# A nanobody against a Rib/alpha-like domain protein

An aspartate in a surface loop of the target, a Rib/alpha-like domain-containing protein from *Ligilactobacillus*, draws both a salt bridge and hydrogen bonds from the starting nanobody.

Target sequence: ELEVTYPDGSKDVVEVPVKVGTDAEAMTPTVRPAVEVALNGELKPTDVLSTDLPKDTQLSWKTPVDTTKAGHQTGELEVTYPDGSKDVVKVPVKVGTDAEAMTPTVR

Starting nanobody, numbered sequentially: QVQLAESGGGLVQPGGSLRLSCSASGGDLNFGRMGWYRQAPGKQRELVASIFSGYYRYTNYADSVKGRFTISRDNVEKRVYLEMNNLKPEDTAVYYCNANNKRGEYWGQGTQVTVSS

In silico complex, binder last:
């Protein structure tokens, strides 16, 4: 919010827009409760959200998950709404099995 | 804390109609998305219909209800409605109101809809 003082001393409070697009300002999509991918598998952006989105919403990885590394990782999914506004959603992912995520040997 | 409350469920004969209503109170009521889900006994909860705010007034419908159900919203009173026409026994379920704002996702407690002759 911005307060404006006029020369006669009167005041207004003006709502200052802080971002582009109403959809991104009004919601954040929900990630599925358990997102898993096989070691060396493919995790599509369309498979990770539980919230439906407006038609023509675009999904892309801002920070992809490295499926060559077993274990828990967090990707960042960019959601571009039809009005051009954007959300970034953190996606916890389990890559591979627990056995495949063994701790490396220390020297 | 945002709270959602459903009403309008009940028992109706096949071919009949019901109108579900959901009111919101508390917290941040600027919802980018509002919707209805349903869950029949022994089945997973499924999306029935959703409606979005903003410049484009998109709606989504499950294929099984398209043409029979209509979602609408009242942004002043912070309500969402589901008009259900030509109801079938397979529409029998608990119907849940659902909404998303910038802070998260919220659910109502559900209202029973039973379609039986």
């Amino acid at each position: 919010e911005l307060e404006v003082t006029y020369p006669d001393g009167s005041k207004d409070v003006v709502e200052v827009p802080v971002k582009v697009g109403t959809d991104a300002e009004a919601m954040t999509p929900t990630v599925r409760p358990a997102v898993e991918v096989a070691l060396n598998g493919e995790l599509k952006p369309t498979d990770v959200l539980s919230t439906d989105l407006p038609k023509d919403t675009q999904l892309s990885w801002k920070t992809p998950v490295d499926t060559t590394k077993a274990g828990h990782q967090t990707g960042e999914l960019e959601v571009t709404y039809p009005d051009g506004s954007k959300d970034v959603v953190k996606v916890p992912v389990k890559v591979g099995t627990d056995a495949e995520a063994m701790t490396p040997t220390v020297r | 804390q945002v709270q959602l409350a459903e009403s309008g469920g009940g028992l109706v004969q096949p071919g009949g109609s019901l109108r579900l209503s959901c009111s919101a109170s508390g917290g941040d009521l600027n919802f980018g998305r509002m919707g209805w889900y349903r869950q029949a006994p022994g089945k997973q909860r499924e999306l029935v219909a959703s409606i979005f705010s903003g410049y484009y007034r998109y709606t989504n419908y499950a294929d099984s209800v398209k043409g029979r159900f209509t979602i609408s919203r009242d942004n002043v009173e912070k309500r969402v409605y589901l008009e259900m026409n030509n109801l079938k026994p397979e529409d029998t379920a608990v119907y849940y109101c659902n909404a998303n704002n910038k802070r998260g996702e919220y659910w109502g407690q559900g209202t029973q809809v039973t379609v039986s002759s």

That aspartate, Asp52, meets binder Arg33, Ser50 and Asn60. Nearby, the binder covers target Met27, and its CDR3 runs alongside the short target helix from Asp23 to Ala26. All structures and binding changes here are computed by a model, not measured. Each round modifies the working design, the best binder so far.

## 1. L29T+R57T

Neither binder Leu29 (CDR1) nor Arg57 (CDR2) touches the target steadily. The predicted call for L29T+R57T is better, and it becomes the working design.

Neither threonine makes steady contact, so the effect seems indirect. The pose shifts: binder Tyr55 and Tyr58 gain hydrogen bonds to target Asp23, while Gly32 loses its backbone bond to target Ala26.

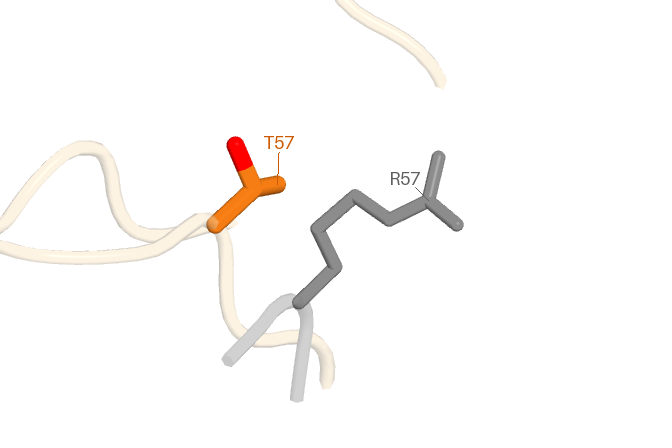
R57T, with the old side chain gray and the new one orange; target residues, blue in other close-ups, are too distant to draw. Each close-up shows one of several predicted models, with close polar atoms joined by dashes; the text goes by what most predictions agree on, which may be fewer bonds.

## 2. G54I+K102V

Binder Gly54 (CDR2) grazes the target helix, while Lys102 (CDR3) hydrogen-bonds to the backbone of target Ala24 and Met27. The model suggests that G54I+K102V leaves affinity far lower than before.

No reliable pose emerges. Valine lacks lysine's reach and amine, and isoleucine may crowd the helix.

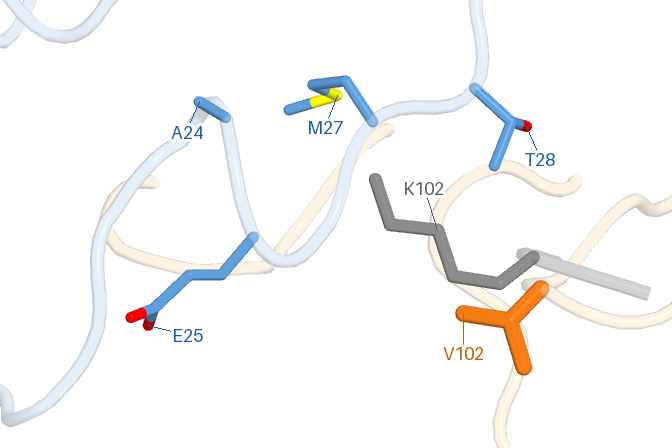
K102V, laid onto the earlier pose, with target Ala24, Glu25, Met27 and Thr28.

## 3. S50T+N101I

Binder Ser50 (CDR2) hydrogen-bonds to target Asp52, and Asn101 (CDR3) brushes target Thr28. Versus the working design, S50T+N101I is predicted to bind worse.

Thr50 keeps the bond and adds packing against the aspartate, while Ile101 remains marginal. These contacts do not explain the decline.

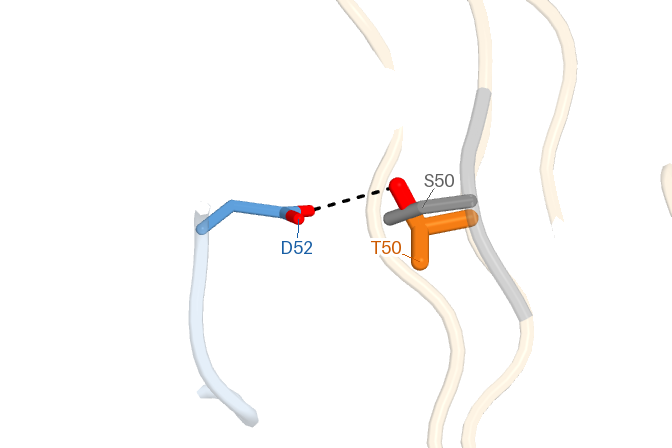
S50T beside target Asp52.

## 4. G54A+Y56S

Binder Gly54 and Tyr56, both in CDR2, lie lightly against target Asp23 and its surroundings. Set against the working design, the G54A+Y56S variant shows inferior computed binding.

Neither new residue makes steady contact. Some starting contacts return, but the bonds from binder Tyr55 and Tyr58 to target Asp23 disappear, perhaps because the loop sits differently.

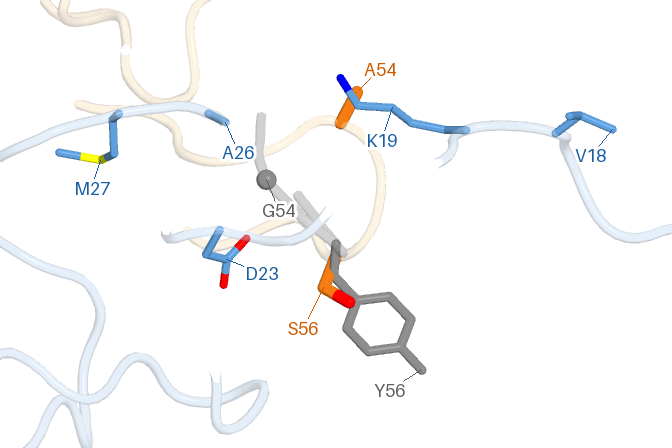
G54A+Y56S with target Val18, Lys19, Asp23, Ala26 and Met27.

## 5. S50G+Y58E

Binder Ser50 bonds to target Asp52, while Tyr58 (CDR2) bonds to target Asp23 and rests against Met27, Pro54 and Pro82. One would expect S50G+Y58E to bind far more weakly than the working design.

The model cannot place it confidently. Glycine removes a hydroxyl, and glutamate trades a ring suited to proline packing for a probably unwelcome charge near aspartates.

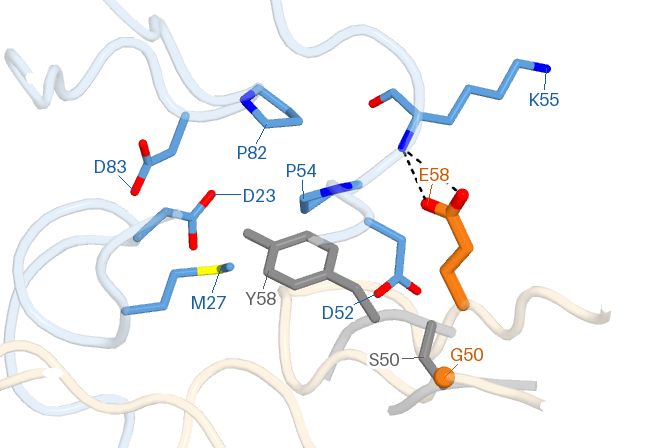
S50G+Y58E amid target Asp23, Met27, Asp52, Pro54 and Pro82.

## 6. G32Q+F52Y

Binder Gly32 (CDR1) skims target Ala26 and Met27, and Phe52 (CDR2) lies against target Met27, Asp52, Leu53 and Pro54. For G32Q+F52Y, the modelled interface binds far worse.

Its placement is uncertain. Either glutamine's bulk or a new hydroxyl in a largely nonpolar contact could be responsible.

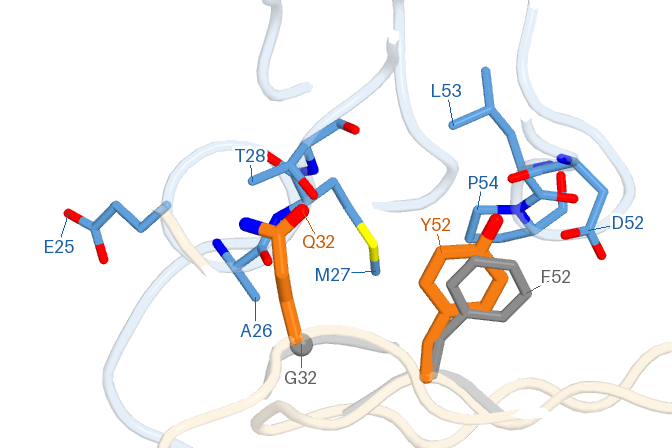
G32Q+F52Y, superposed on the earlier pose, near target Ala26, Met27, Asp52 and Pro54.

## 7. S50H+Y55L

Binder Ser50 bonds to target Asp52, while Tyr55 (CDR2) touches target Asp83 and bonds through its backbone to Asp23. The predicted call for S50H+Y55L is far worse.

No dependable complex results. Histidine may be too large for serine's place, and leucine offers acidic neighbours nothing polar.

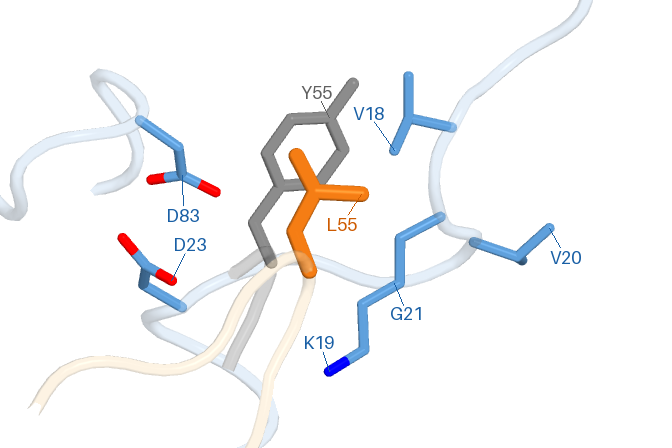
Y55L, laid onto the earlier pose, near target Asp23 and Asp83.

## 8. R33Y+S53T

Binder Arg33 (CDR1) forms a salt bridge with target Asp52, and Ser53 (CDR2) just reaches target Lys19 and Ala26. The model suggests that R33Y+S53T leaves affinity much lower.

The pose is unresolved. The salt bridge cannot survive, but the fit of a rigid ring or a branched threonine may matter more.

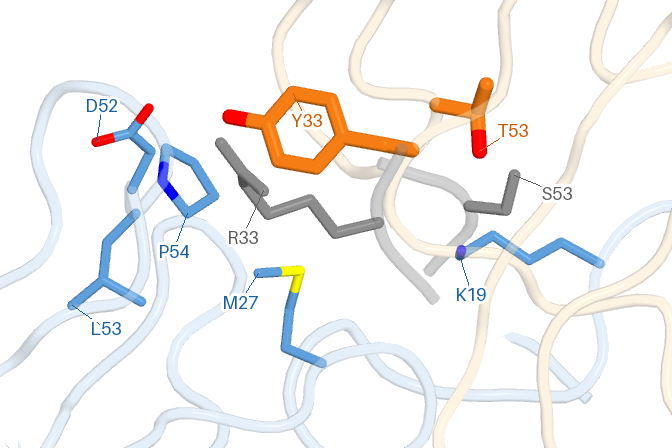
R33Y+S53T with target Lys19, Met27, Asp52, Leu53 and Pro54.

## 9. R33L+Y55R

Binder Arg33 pairs with target Asp52, while Tyr55 contacts target Asp23 and Asp83. Versus the working design, R33L+Y55R is predicted to bind better, and both substitutions are carried forward.

Leu33 lies against target Met27, so the salt bridge proves dispensable here. Arg55 keeps the backbone bond to target Asp23 and touches Thr22 and Asp83, where positive charge plausibly helps. As the pose shifts, binder Phe52 leaves target Asp52 and Leu53 for Asp23, Ala26 and Tyr81. Neither substitution can be credited alone.

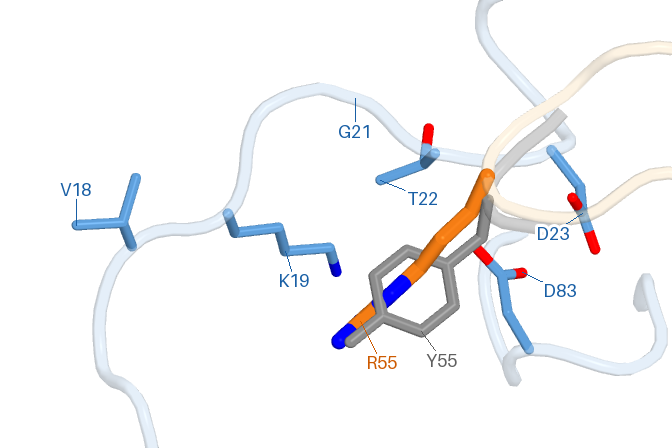
Y55R near target Thr22, Asp23 and Asp83.

## 10. G32T+E105R

Binder Gly32 now shares a backbone hydrogen bond with target Ala26 again, and Glu105 (CDR3) rests against target Thr30. Set against the new working design, G32T+E105R shows far inferior computed binding.

No trustworthy arrangement appears. A side chain at binder position 32 may obstruct the close backbone approach, though the charge reversal could also contribute.

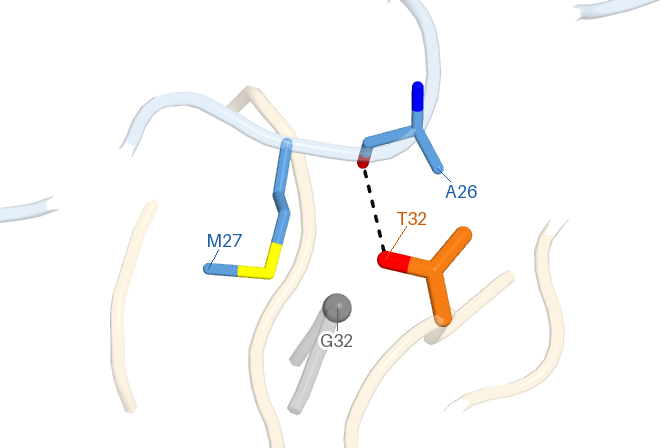
G32T beside target Ala26 and Met27.

## 11. F52L+Y56I

Binder Phe52 nestles among target Asp23, Ala26, Met27, Pro54 and Tyr81, while Tyr56 only brushes target Asp23 and Asp83. One would expect F52L+Y56I to bind far more weakly.

The model settles on no convincing pose. Leucine keeps the hydrophobicity but probably cannot fill the space of a flat ring.

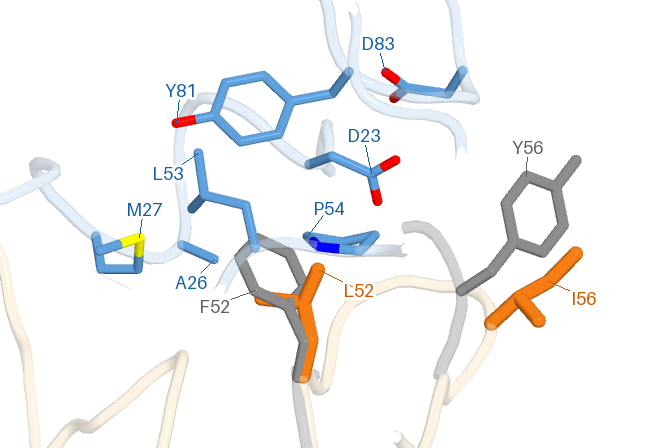
F52L+Y56I, superposed on the earlier pose, near target Met27, Pro54, Tyr81 and Asp83.

## 12. G32W+Y58K

Binder Gly32 bonds to the backbone of target Ala26, and Tyr58 spans target Asp23, Pro54 and Pro82. For G32W+Y58K, the modelled interface binds far worse.

Its geometry is uncertain. Tryptophan is likely too bulky, and lysine, although complementary to aspartate, offers the prolines no ring.

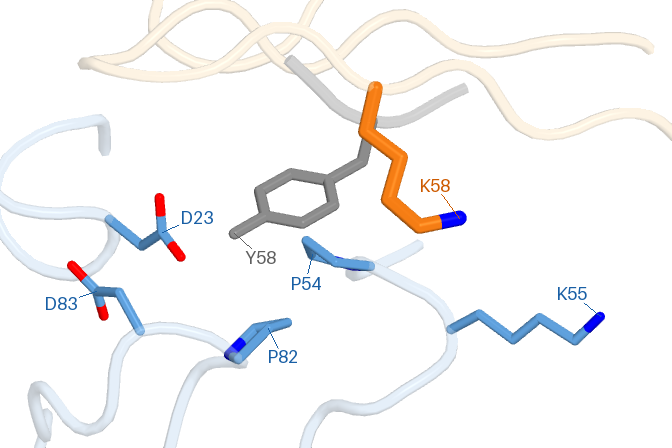
Y58K, laid onto the earlier pose, near target Asp23, Pro54 and Pro82.

## 13. G54Y+Y56L

Binder Gly54 skims target Thr22, Asp23 and Ala26, and Tyr56 lightly touches target Asp23 and Asp83. The predicted call for G54Y+Y56L is far worse.

The binder is not reliably docked. The CDR2 turn may need glycine's small size or backbone freedom.

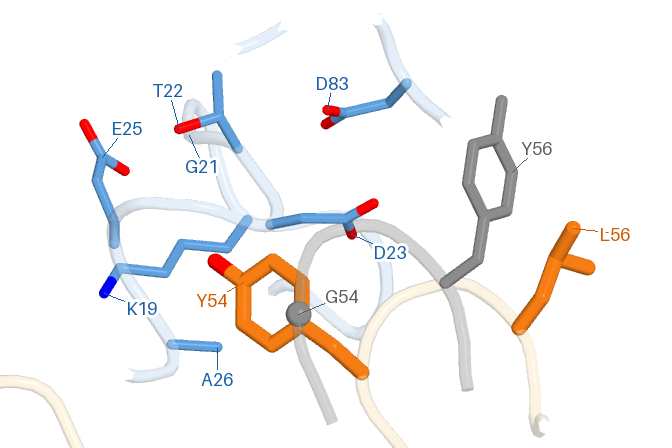
G54Y+Y56L near target Thr22, Asp23, Ala26 and Asp83.

## 14. F52M+Y56G

Binder Phe52 fills the patch between target Met27, Pro54 and Tyr81, with Tyr56 at the margin near target Asp83. The model suggests that F52M+Y56G leaves affinity far lower.

No credible pose is found. Flexible methionine may be a poor stand-in for the ring, and another glycine could loosen CDR2.

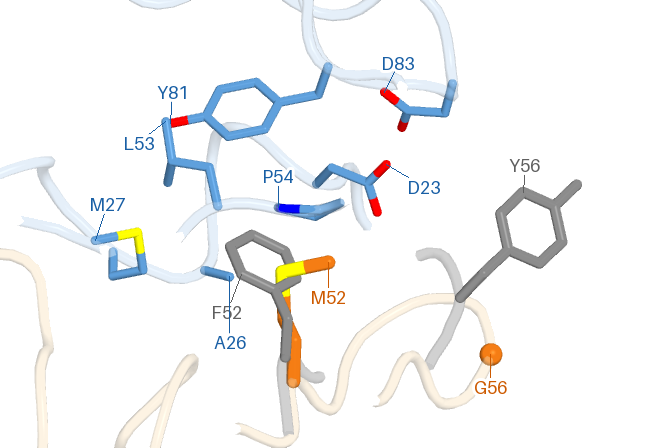
F52M+Y56G, superposed on the earlier pose, near target Met27, Pro54, Tyr81 and Asp83.

## 15. G54A+Y58D

Binder Gly54 borders the target helix, and Tyr58 bonds to target Asp23 while covering Pro54 and Pro82. Versus the working design, G54A+Y58D is predicted to bind far worse.

The model cannot position it with confidence. Aspartate likely repels target Asp23 and uncovers the prolines, while G54A also featured in the decline of round 4.

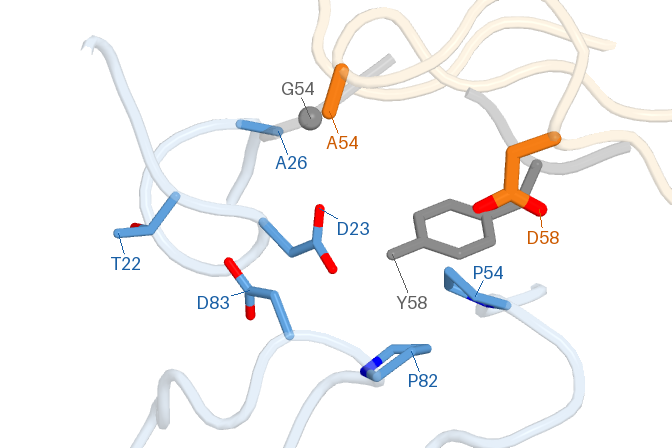
G54A+Y58D, laid onto the earlier pose, near target Asp23, Ala26, Pro54 and Pro82.

## 16. L33E+Y56F

Binder Leu33 lies against target Met27, and Tyr56 grazes target Asp23 and Asp83. Set against the working design, L33E+Y56F shows far inferior computed binding.

The complex is poorly defined. Placing a carboxylate beside target Met27 and near Asp52 seems the likelier cause, although the lost tyrosine hydroxyl may count.

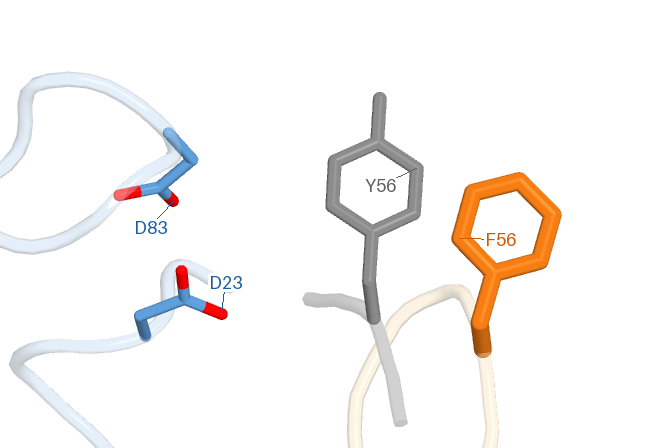
Y56F, superposed on the earlier pose, with target Asp23 and Asp83.

## What the target asks of a binder

The best design is that of round 9, carrying L29T+R33L+Y55R+R57T. Its interface is modelled confidently, and its predicted binding is far better than at the start.

Final sequence: QVQLAESGGGLVQPGGSLRLSCSASGGDTNFGLMGWYRQAPGKQRELVASIFSGRYTYTNYADSVKGRFTISRDNVEKRVYLEMNNLKPEDTAVYYCNANNKRGEYWGQGTQVTVSS

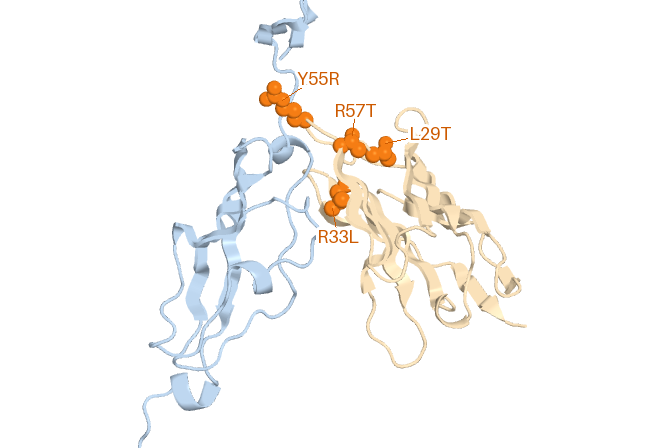
The final complex, target pale blue and binder pale orange, with side chains that differ from the start as orange spheres.

The predictions favor a nonpolar centre ringed by hydrogen bonds, although paired substitutions leave each individual preference an inference. At the centre, binder Leu33 and Phe52 cover target Met27, and the phenyl ring also reaches target Pro54 and Tyr81. Binder Tyr58 supplies a ring for the target's prolines and a hydrogen bond to its Asp23.

Around this centre, target Asp52 is served by small polar side chains, binder Ser50 and Asn60. The target's acidic groups also accommodate long basic ones: binder Arg55 lies by target Asp83, and Lys102 forms a salt bridge with target Asp87. Binder Gly32 and Asn101 pair with the target backbone at Ala26 and Thr28.

On the binder, the predictions favor keeping glycine at 32 and 54, serine at 50, phenylalanine at 52, lysine at 102, and tyrosine at 58 and even at the peripheral 56. They weigh against added bulk beside the target helix, loss of the CDR2 rings at 52 and 58, and acidic side chains at 33 or 58.